# Substitutions in a minibinder against colipase-like protein 2

The target was colipase-like protein 2: MATTFALLVGVLLHCWGAHSLHTKNDRDRCFHHSECRSDCCLMDLDVGGAFCAPKGRITMACLPQTKGATNIICPCRIGLTCTSKDQMCPRRCHMI

The starting minibinder had the sequence: GLTREELARLVREYEASGRRLAARGLSPEAAEQIRRIHSDPEDAARFIRGAVRYYEEGGISATKLMRELEYFAVARGYDKSEEAIDAVARIVQQ

Co-folded model of the target and the binder:
Amino acid sequence: MATTFALLVGVLLHCWGAHSLHTKNDRDRCFHHSECRSDCCLMDLDVGGAFCAPKGRITMACLPQTKGATNIICPCRIGLTCTSKDQMCPRRCHMI
Amino acid sequence: GLTREELARLVREYEASGRRLAARGLSPEAAEQIRRIHSDPEDAARFIRGAVRYYEEGGISATKLMRELEYFAVARGYDKSEEAIDAVARIVQQ
């Protein structure tokens, strides 16, 4: 009884933690993508910090999401693909 | 891609431009973020490769790439440009 209850409470706490992710607004300071509602924690090279930022809209420059904590540039929104016409052109978001 | 020789040239041009001091103006909070972003070697490597790729694709300027490299060097404790250049060259070459 007590062991089963403690395991269930532990599982619920993990789920609760996951539900609190992605709560920060754009322009809020972040350390990891998962803190941001946008799921993009973007490094601002001019000021030297990272801030939540929106994912790329159609035609915007993009790169794939990093496996680490922050991006140099955000990936595309759902429904878009991040591609370029050739190696010398920046990748941009296009309709799938 | 970006060779060690090209990287060294970009660093020399950056240092000559007078912009090398960008990292000195960081707030304590920004400096901590820079340190945390680069603290894990694998995360730092992925970030550097992303920045270099974006530079090569024309997505960011040489100045912005050099700012990232300067932040990397400060966060990792490289005192000399050559140490940071060697580290980045190794990252880019895998």
């Amino acid at each position: 009884m007590a062991t089963t209850f403690a395991l269930l409470v532990g599982v619920l706490l993990h789920c609760w933690g996951a539900h609190s992710l992605h709560t920060k607004n754009d322009r809020d300071r972040c350390f990891h993508h998962s803190e941001c509602r946008s799921d993009c924690c973007l490094m601002d090279l001019d000021v030297g910090g990272a801030f939540c930022a929106p994912k790329g809209r159609i035609t915007m420059a993009c790169l794939p999401q990093t496996k680490g904590a922050t991006n140099i540039i955000c990936p595309c929104r759902i429904g878009l693909t991040c591609t370029s016409k050739d190696q010398m052109c920046p990748r941009r978001c296009h309709m799938i | 891609g970006l060779t060690r020789e090209e990287l060294a040239r970009l660093v020399r041009e950056y240092e000559a431009s007078g912009r090398r001091l960008a990292a000195r103006g960081l707030s304590p909070e920004a400096a901590e973020q820079i340190r945390r972003i680069h603290s894990d070697p694998e995360d730092a490597a992925r970030f550097i490769r992303g920045a270099v790729r974006y530079y090569e694709e024309g997505g960011i300027s040489a100045t912005k790439l050099m700012r990232e490299l300067e932040y990397f060097a400060v966060a990792r404790g490289y005192d000399k440009s050559e140490e940071a250049i060697d580290a980045v060259a190794r990252i880019v070459q895998q």

All structures and binding effects described here were predicted by computation, and none was measured.

## Round 1: isoleucine 34 to alanine

The first round examined isoleucine 34 to alanine, which diminished predicted binding. In the starting design, which served as the parent until a variant bettered it, Ile34 of helix 2 lightly touched target Met43 and Gly48. The variant could not be placed reliably on the target, suggesting that even this loosely engaged hydrophobic bulk mattered.

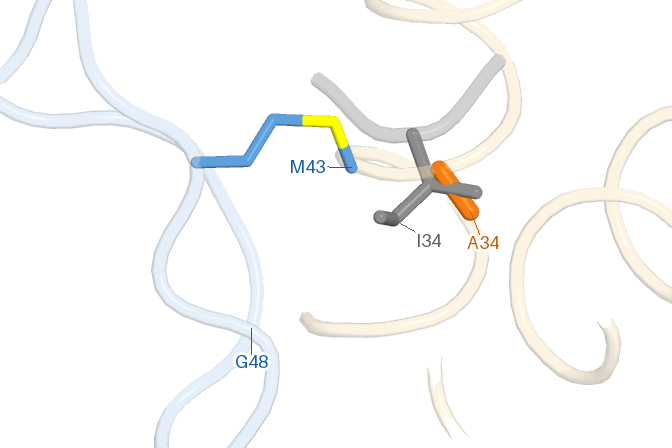
Isoleucine 34 to alanine, with the old side chain in gray, the new one in orange, and target Met43 and Gly48 in blue. Here and below, any dashes link polar atoms that lie close in one sampled model; only those that persist from model to model count as bonds in the text.

## Round 2: arginine 67 to aspartate

With arginine 67 to aspartate, the binder was predicted to bind far less tightly. Arg67, in helix 4, had rested against target Leu45 and formed a salt bridge with target Asp46. No dependable complex emerged, plausibly because the substitution set two negative charges against each other.

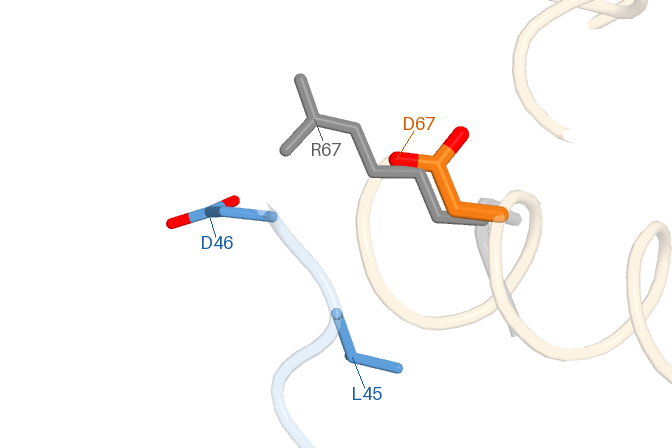
Arginine 67 to aspartate, beside target Leu45 and Asp46.

## Round 3: arginine 67 to histidine

Computed affinity after arginine 67 to histidine stood far below that of the parent, and the binding mode was uncertain. Histidine is shorter than arginine and mostly neutral, so it probably could not sustain the pairing with target Asp46. Merely avoiding repulsion seemed insufficient.

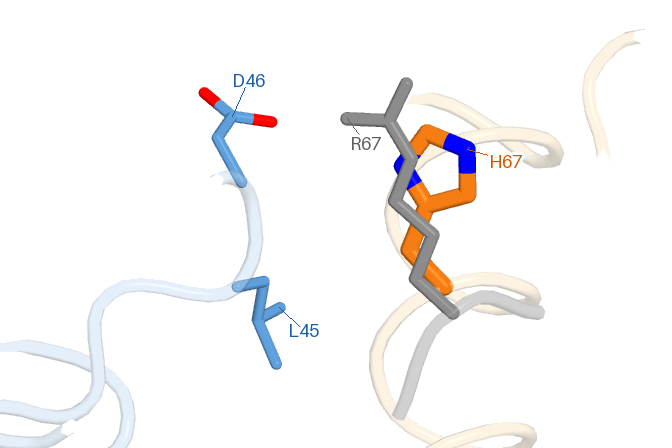
Arginine 67 to histidine, laid onto the parent's pose beside target Leu45 and Asp46.

## Round 4: glutamate 57 to arginine

Glutamate 57 to arginine greatly diminished modelled binding. The parent's Glu57, in helix 3, formed a salt bridge with target Arg91. The variant had no reliable placement, but a long cationic side chain facing that arginine would be expected to repel it.

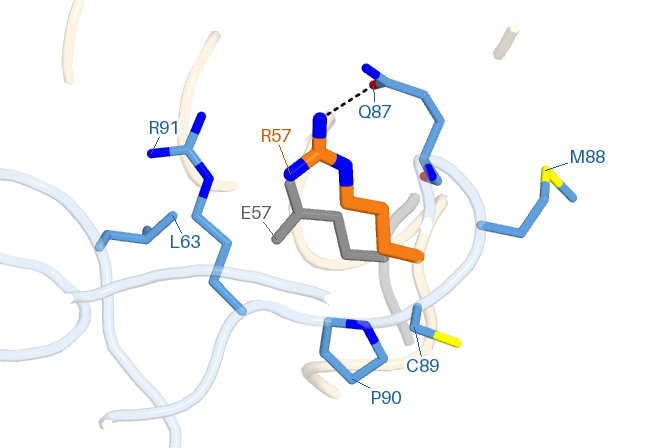
Glutamate 57 to arginine, with target Leu63 and Gln87 through Arg91.

## Round 5: tyrosine 54 to arginine

With tyrosine 54 to arginine, the binder appeared in the model to bind less tightly. Tyr54 of helix 3 had lain against target Leu63. A charged group was probably a poor partner for this nonpolar surface, although the variant's own contacts could not be established.

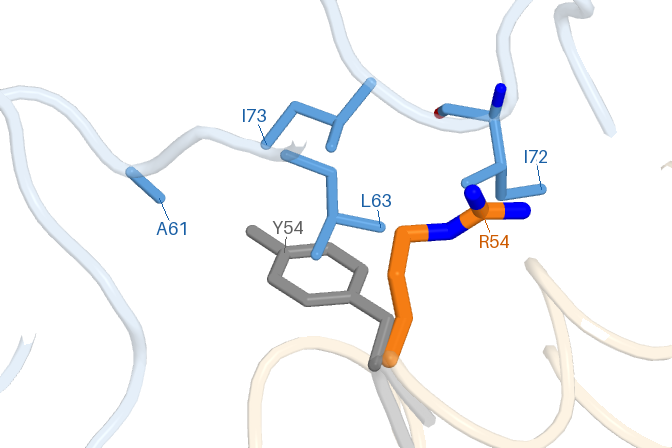
Tyrosine 54 to arginine, superimposed on the parent's pose near target Ala61, Leu63, Ile72 and Ile73.

## Round 6: leucine 26 to arginine

Predicted affinity after leucine 26 to arginine fell below the parent's. Leu26, in a binder loop, had packed against target Gly48, and the variant gave no trustworthy arrangement. Because glycine leaves its backbone exposed, a compact hydrophobe may have covered it better than a flexible, charged chain.

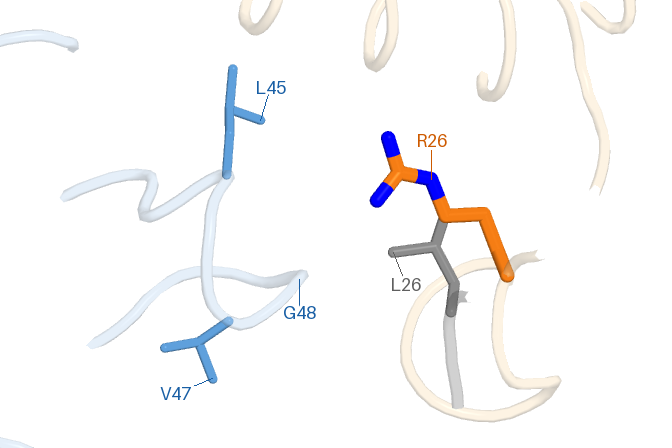
Leucine 26 to arginine, with target Leu45, Val47 and Gly48.

## Round 7: alanine 30 to histidine

This round examined alanine 30 to histidine, and computed binding was weakened. Ala30 of helix 2 had just grazed target Arg29, Val47 and Gly48. There may have been too little room for an imidazole ring, but the complex was too uncertain to confirm a clash.

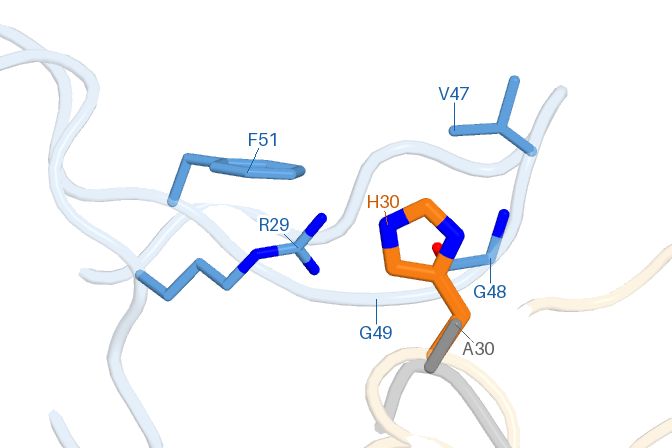
Alanine 30 to histidine, among target Arg29, Val47, Gly48, Gly49 and Phe51.

## Round 8: glutamine 33 to glutamate

With glutamine 33 to glutamate, the binder was expected to bind much less tightly. Gln33, in helix 2, had packed against target Arg29, Phe31 and Gly49, hydrogen bonding to that arginine and to the backbone of target Cys30 and Ala50. Glutamate keeps the shape but cannot donate a hydrogen bond, which may explain why no convincing complex was obtained.

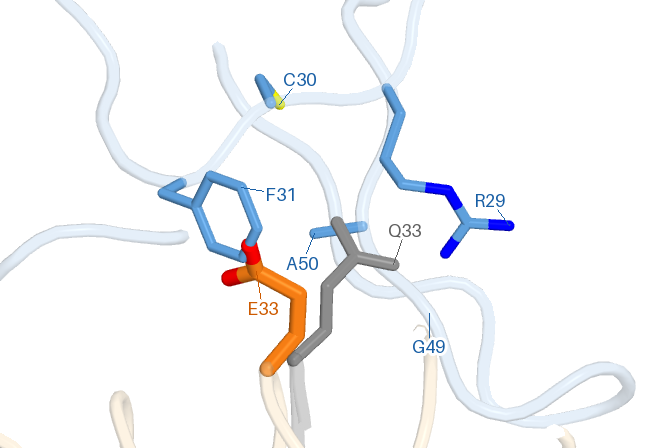
Glutamine 33 to glutamate, overlaid on the parent's pose with target Arg29, Cys30, Phe31, Gly49 and Ala50.

## Round 9: glutamate 57 to asparagine

Modelled affinity after glutamate 57 to asparagine stood below that of the parent, with the binder's position unresolved. Asparagine presumably gave up the attraction to target Arg91 without offering nonpolar contact in exchange. Its neutrality could explain why it cost less than arginine had.

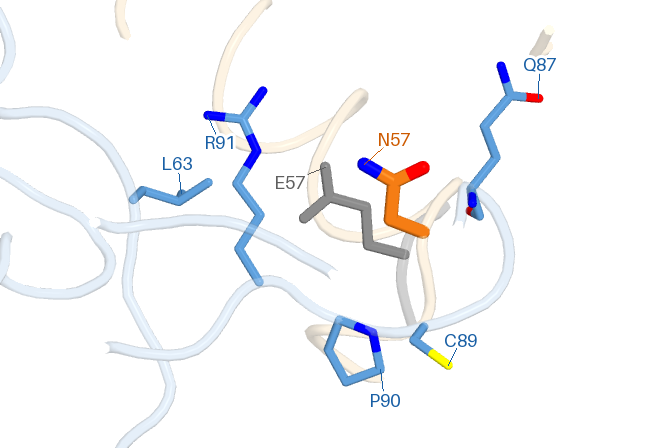
Glutamate 57 to asparagine, near target Leu63, Gln87, Cys89, Pro90 and Arg91.

## Round 10: glutamine 33 to leucine

Glutamine 33 to leucine sharply diminished predicted binding and left no credible docked structure. Leucine offers similar bulk but cannot make the hydrogen bonds to target Arg29, Cys30 and Ala50. Together with the glutamate result, this pointed to the amide as the important feature.

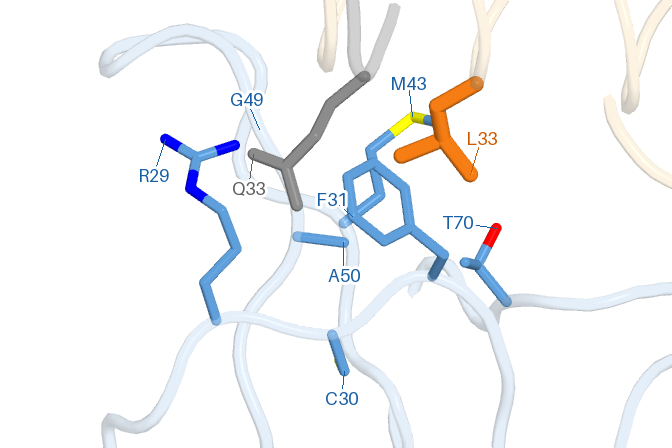
Glutamine 33 to leucine, with target Arg29, Cys30, Phe31 and Ala50 among the surrounding residues.

## Round 11: glycine 50 to glutamate

With glycine 50 to glutamate, the binder was predicted to bind more tightly, and this variant became the parent. Gly50 of helix 3 had made no persistent contact, and Glu50 only brushed target Leu63 and Thr66. Such marginal contacts hardly explained the gain, and replacing a flexible glycine may instead have steadied the helix.

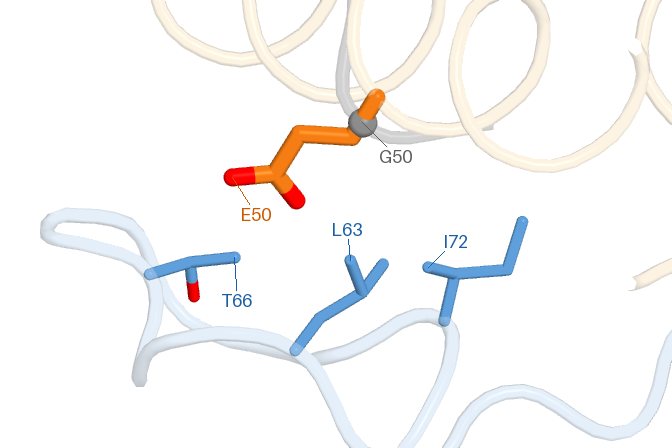
Glycine 50 to glutamate, with target Leu63, Thr66 and Ile72.

## Round 12: glutamate 68 to alanine

Computed affinity after glutamate 68 to alanine rose above the parent's, and the substitution was carried forward. Both side chains packed from helix 4 against target Leu45, but alanine probably suited that hydrophobic neighbour better than a carboxylate did.

The wider interface also shifted. Binder Ile37 and His38 gained contact with target Phe31 and Met43, respectively, and binder Asp43 hydrogen bonded to the backbone of target Ala69. Meanwhile, binder Ile34 lost its packing against target Gly48, binder Arg67 its salt bridge to target Asp46, and binder Tyr71 its hydrogen bond to the backbone of target Leu45.

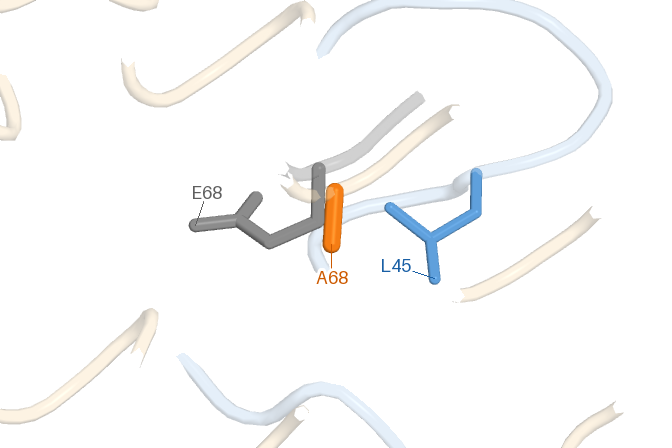
Glutamate 68 to alanine, beside target Leu45.

## Round 13: tyrosine 54 to leucine

Tyrosine 54 to leucine left modelled binding essentially unaffected, and tyrosine was kept. Both residues lay against target Leu63, Ile72 and Ile73, although the variant lost the hydrogen bond from binder Asp43 to target Ala69 and the contact of binder Glu50 with target Ile72. Given the earlier cost of arginine, the site seemed to need hydrophobic bulk, aromatic or otherwise.

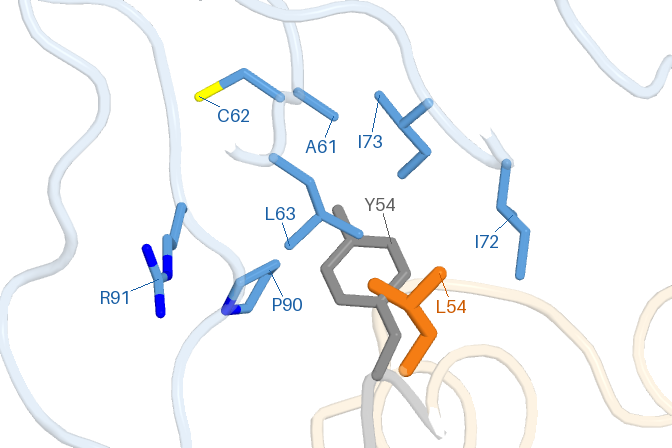
Tyrosine 54 to leucine, with nearby target residues including Leu63, Ile72 and Ile73.

## Round 14: glutamate 50 to alanine

With glutamate 50 to alanine, the binder was computed to bind about as tightly, so the parent was retained. Glu50 had by now settled against target Leu63 and Ile72, which alanine scarcely reached. Elsewhere, binder Ile34 gained contact with target Met43, and binder Tyr71 with target Gly48. The tie suggested that the benefit at position 50 came from replacing glycine more than from adding charge.

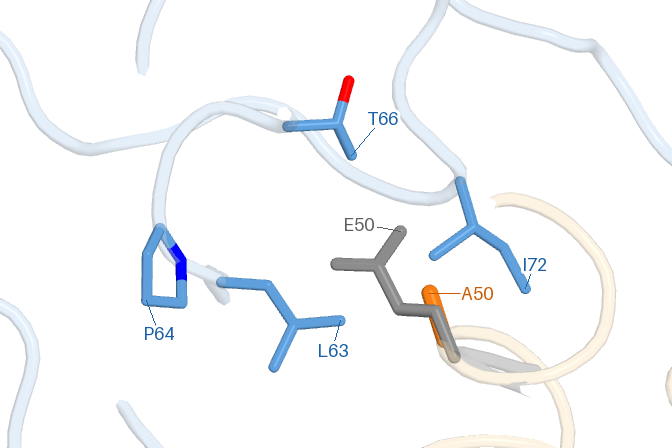
Glutamate 50 to alanine, with target Leu63, Pro64, Thr66 and Ile72.

## Round 15: glutamate 57 to valine

Predicted affinity after glutamate 57 to valine stood above that of the parent, which this variant replaced. Glu57 no longer held its original salt bridge and merely skimmed the target loop from Gln87 to Arg91. Valine nestled against target Met88, Cys89 and Pro90, apparently exploiting a nonpolar surface that neither arginine nor asparagine would match well.

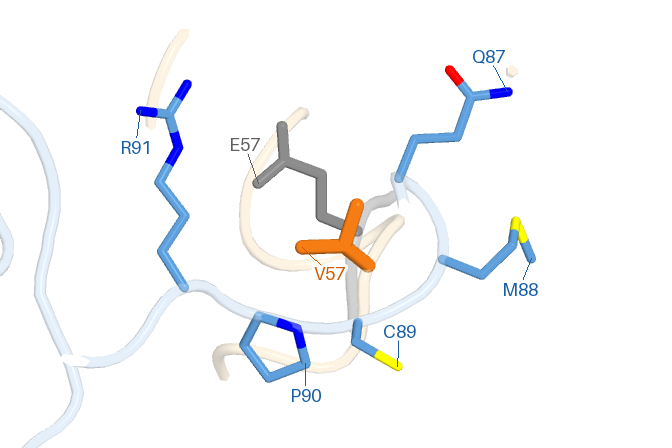
Glutamate 57 to valine, beside target Gln87, Met88, Cys89, Pro90 and Arg91.

## Round 16: tyrosine 71 to glutamate

Tyrosine 71 to glutamate diminished computed binding and was not kept. Tyr71 of helix 4 had covered target Met43, Asp44 and Leu45 and hydrogen bonded to the backbone of target Asp44 and Gly48. Glutamate retained only the Met43 contact and bonded to the backbone of target Gly49 instead. Binder Phe47 gained contact with target Leu45, while binder Arg67 lost its hydrogen bond to that residue's backbone. A carboxylate probably could not replace the broad ring and its donor hydroxyl.

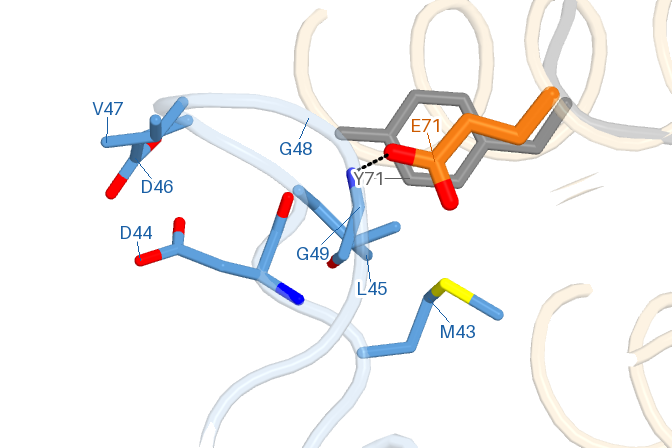
Tyrosine 71 to glutamate, with target Met43 through Gly49.

## Round 17: glutamine 33 to arginine

With glutamine 33 to arginine, the binder was predicted to bind less tightly, and the parent stood. Arginine still lay against target Arg29 and Phe31, but it lost glutamine's hydrogen bonds and brought a positive charge close to target Arg29, both likely penalties. Binder Glu29 also lost its packing and salt bridge with that arginine, and binder Leu26 its contact with target Gly48. New interactions of binder Ile37 with target Gly49, and of binder Tyr71 with the backbone of target Leu45, apparently did not compensate.

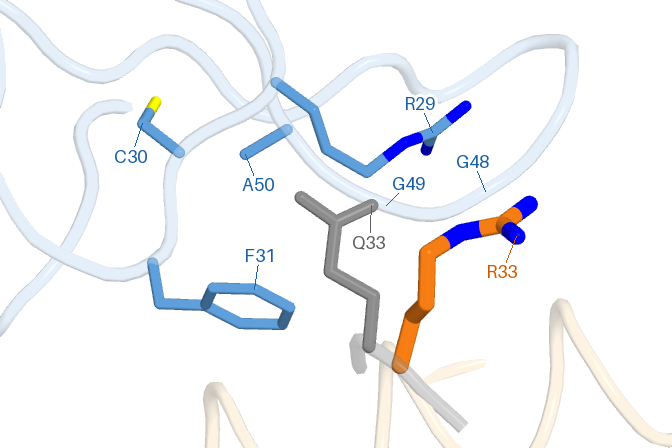
Glutamine 33 to arginine, with target Arg29 through Phe31 and Gly48 through Ala50.

## Round 18: isoleucine 34 to glycine

Modelled affinity after isoleucine 34 to glycine fell far below the parent's, and isoleucine was retained. Ile34 had rested on target Met43 and Gly49, whereas glycine made no lasting contact. Binder Leu26 and Glu29 again lost their respective holds on target Gly48 and Arg29. Like alanine, glycine removed hydrophobic bulk, and it may also have loosened helix 2.

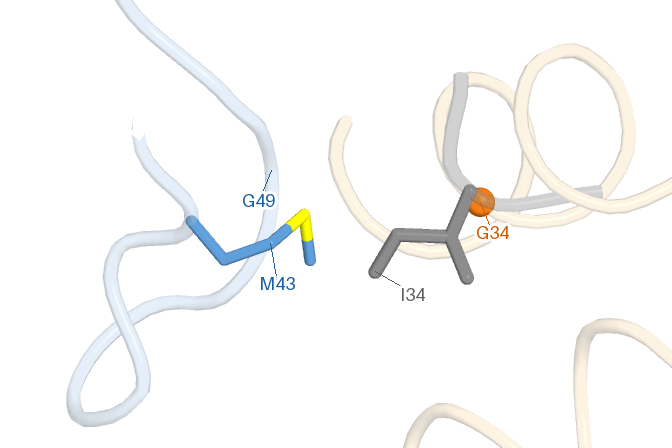
Isoleucine 34 to glycine, beside target Met43 and Gly49.

## The resulting design and the target's preferences

The best design in the series came from round 15 and combined glycine 50 to glutamate, glutamate 68 to alanine and glutamate 57 to valine. Its predicted binding was far better than that of the starting design, and its interface was modelled with confidence.

Its sequence was: GLTREELARLVREYEASGRRLAARGLSPEAAEQIRRIHSDPEDAARFIREAVRYYEVGGISATKLMRALEYFAVARGYDKSEEAIDAVARIVQQ

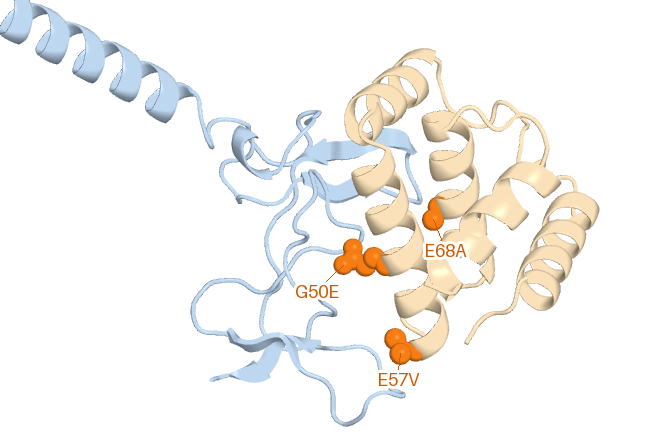
The final complex, with the target in pale blue, the binder in pale orange, and side chains that differ from the start as orange spheres.

The predictions favored a few precise polar contacts amid nonpolar packing. Binder Gln33 supplied an amide for target Arg29 and the nearby backbone, a role that acidic, basic and aliphatic replacements all failed to fill. Binder Tyr71 and Arg67 combined packing with backbone hydrogen bonds along target Met43 to Gly48, while binder Lys64, which was never varied, held the final salt bridge to target Asp46.

Around these, the models preferred hydrophobic binder residues: Leu26 against target Gly48, Ile34 against target Met43, tyrosine or leucine at position 54 against target Leu63, Ile72 and Ile73, and Val57 against target Met88 to Pro90. Small alanines suited binder positions 30 and 68, and either glutamate or alanine suited position 50. The predictions disfavored glycine at helical positions 34 and 50, charged replacements for the packing residues at 26, 54 and 71, and like charges facing target Arg29, Asp46 or Arg91.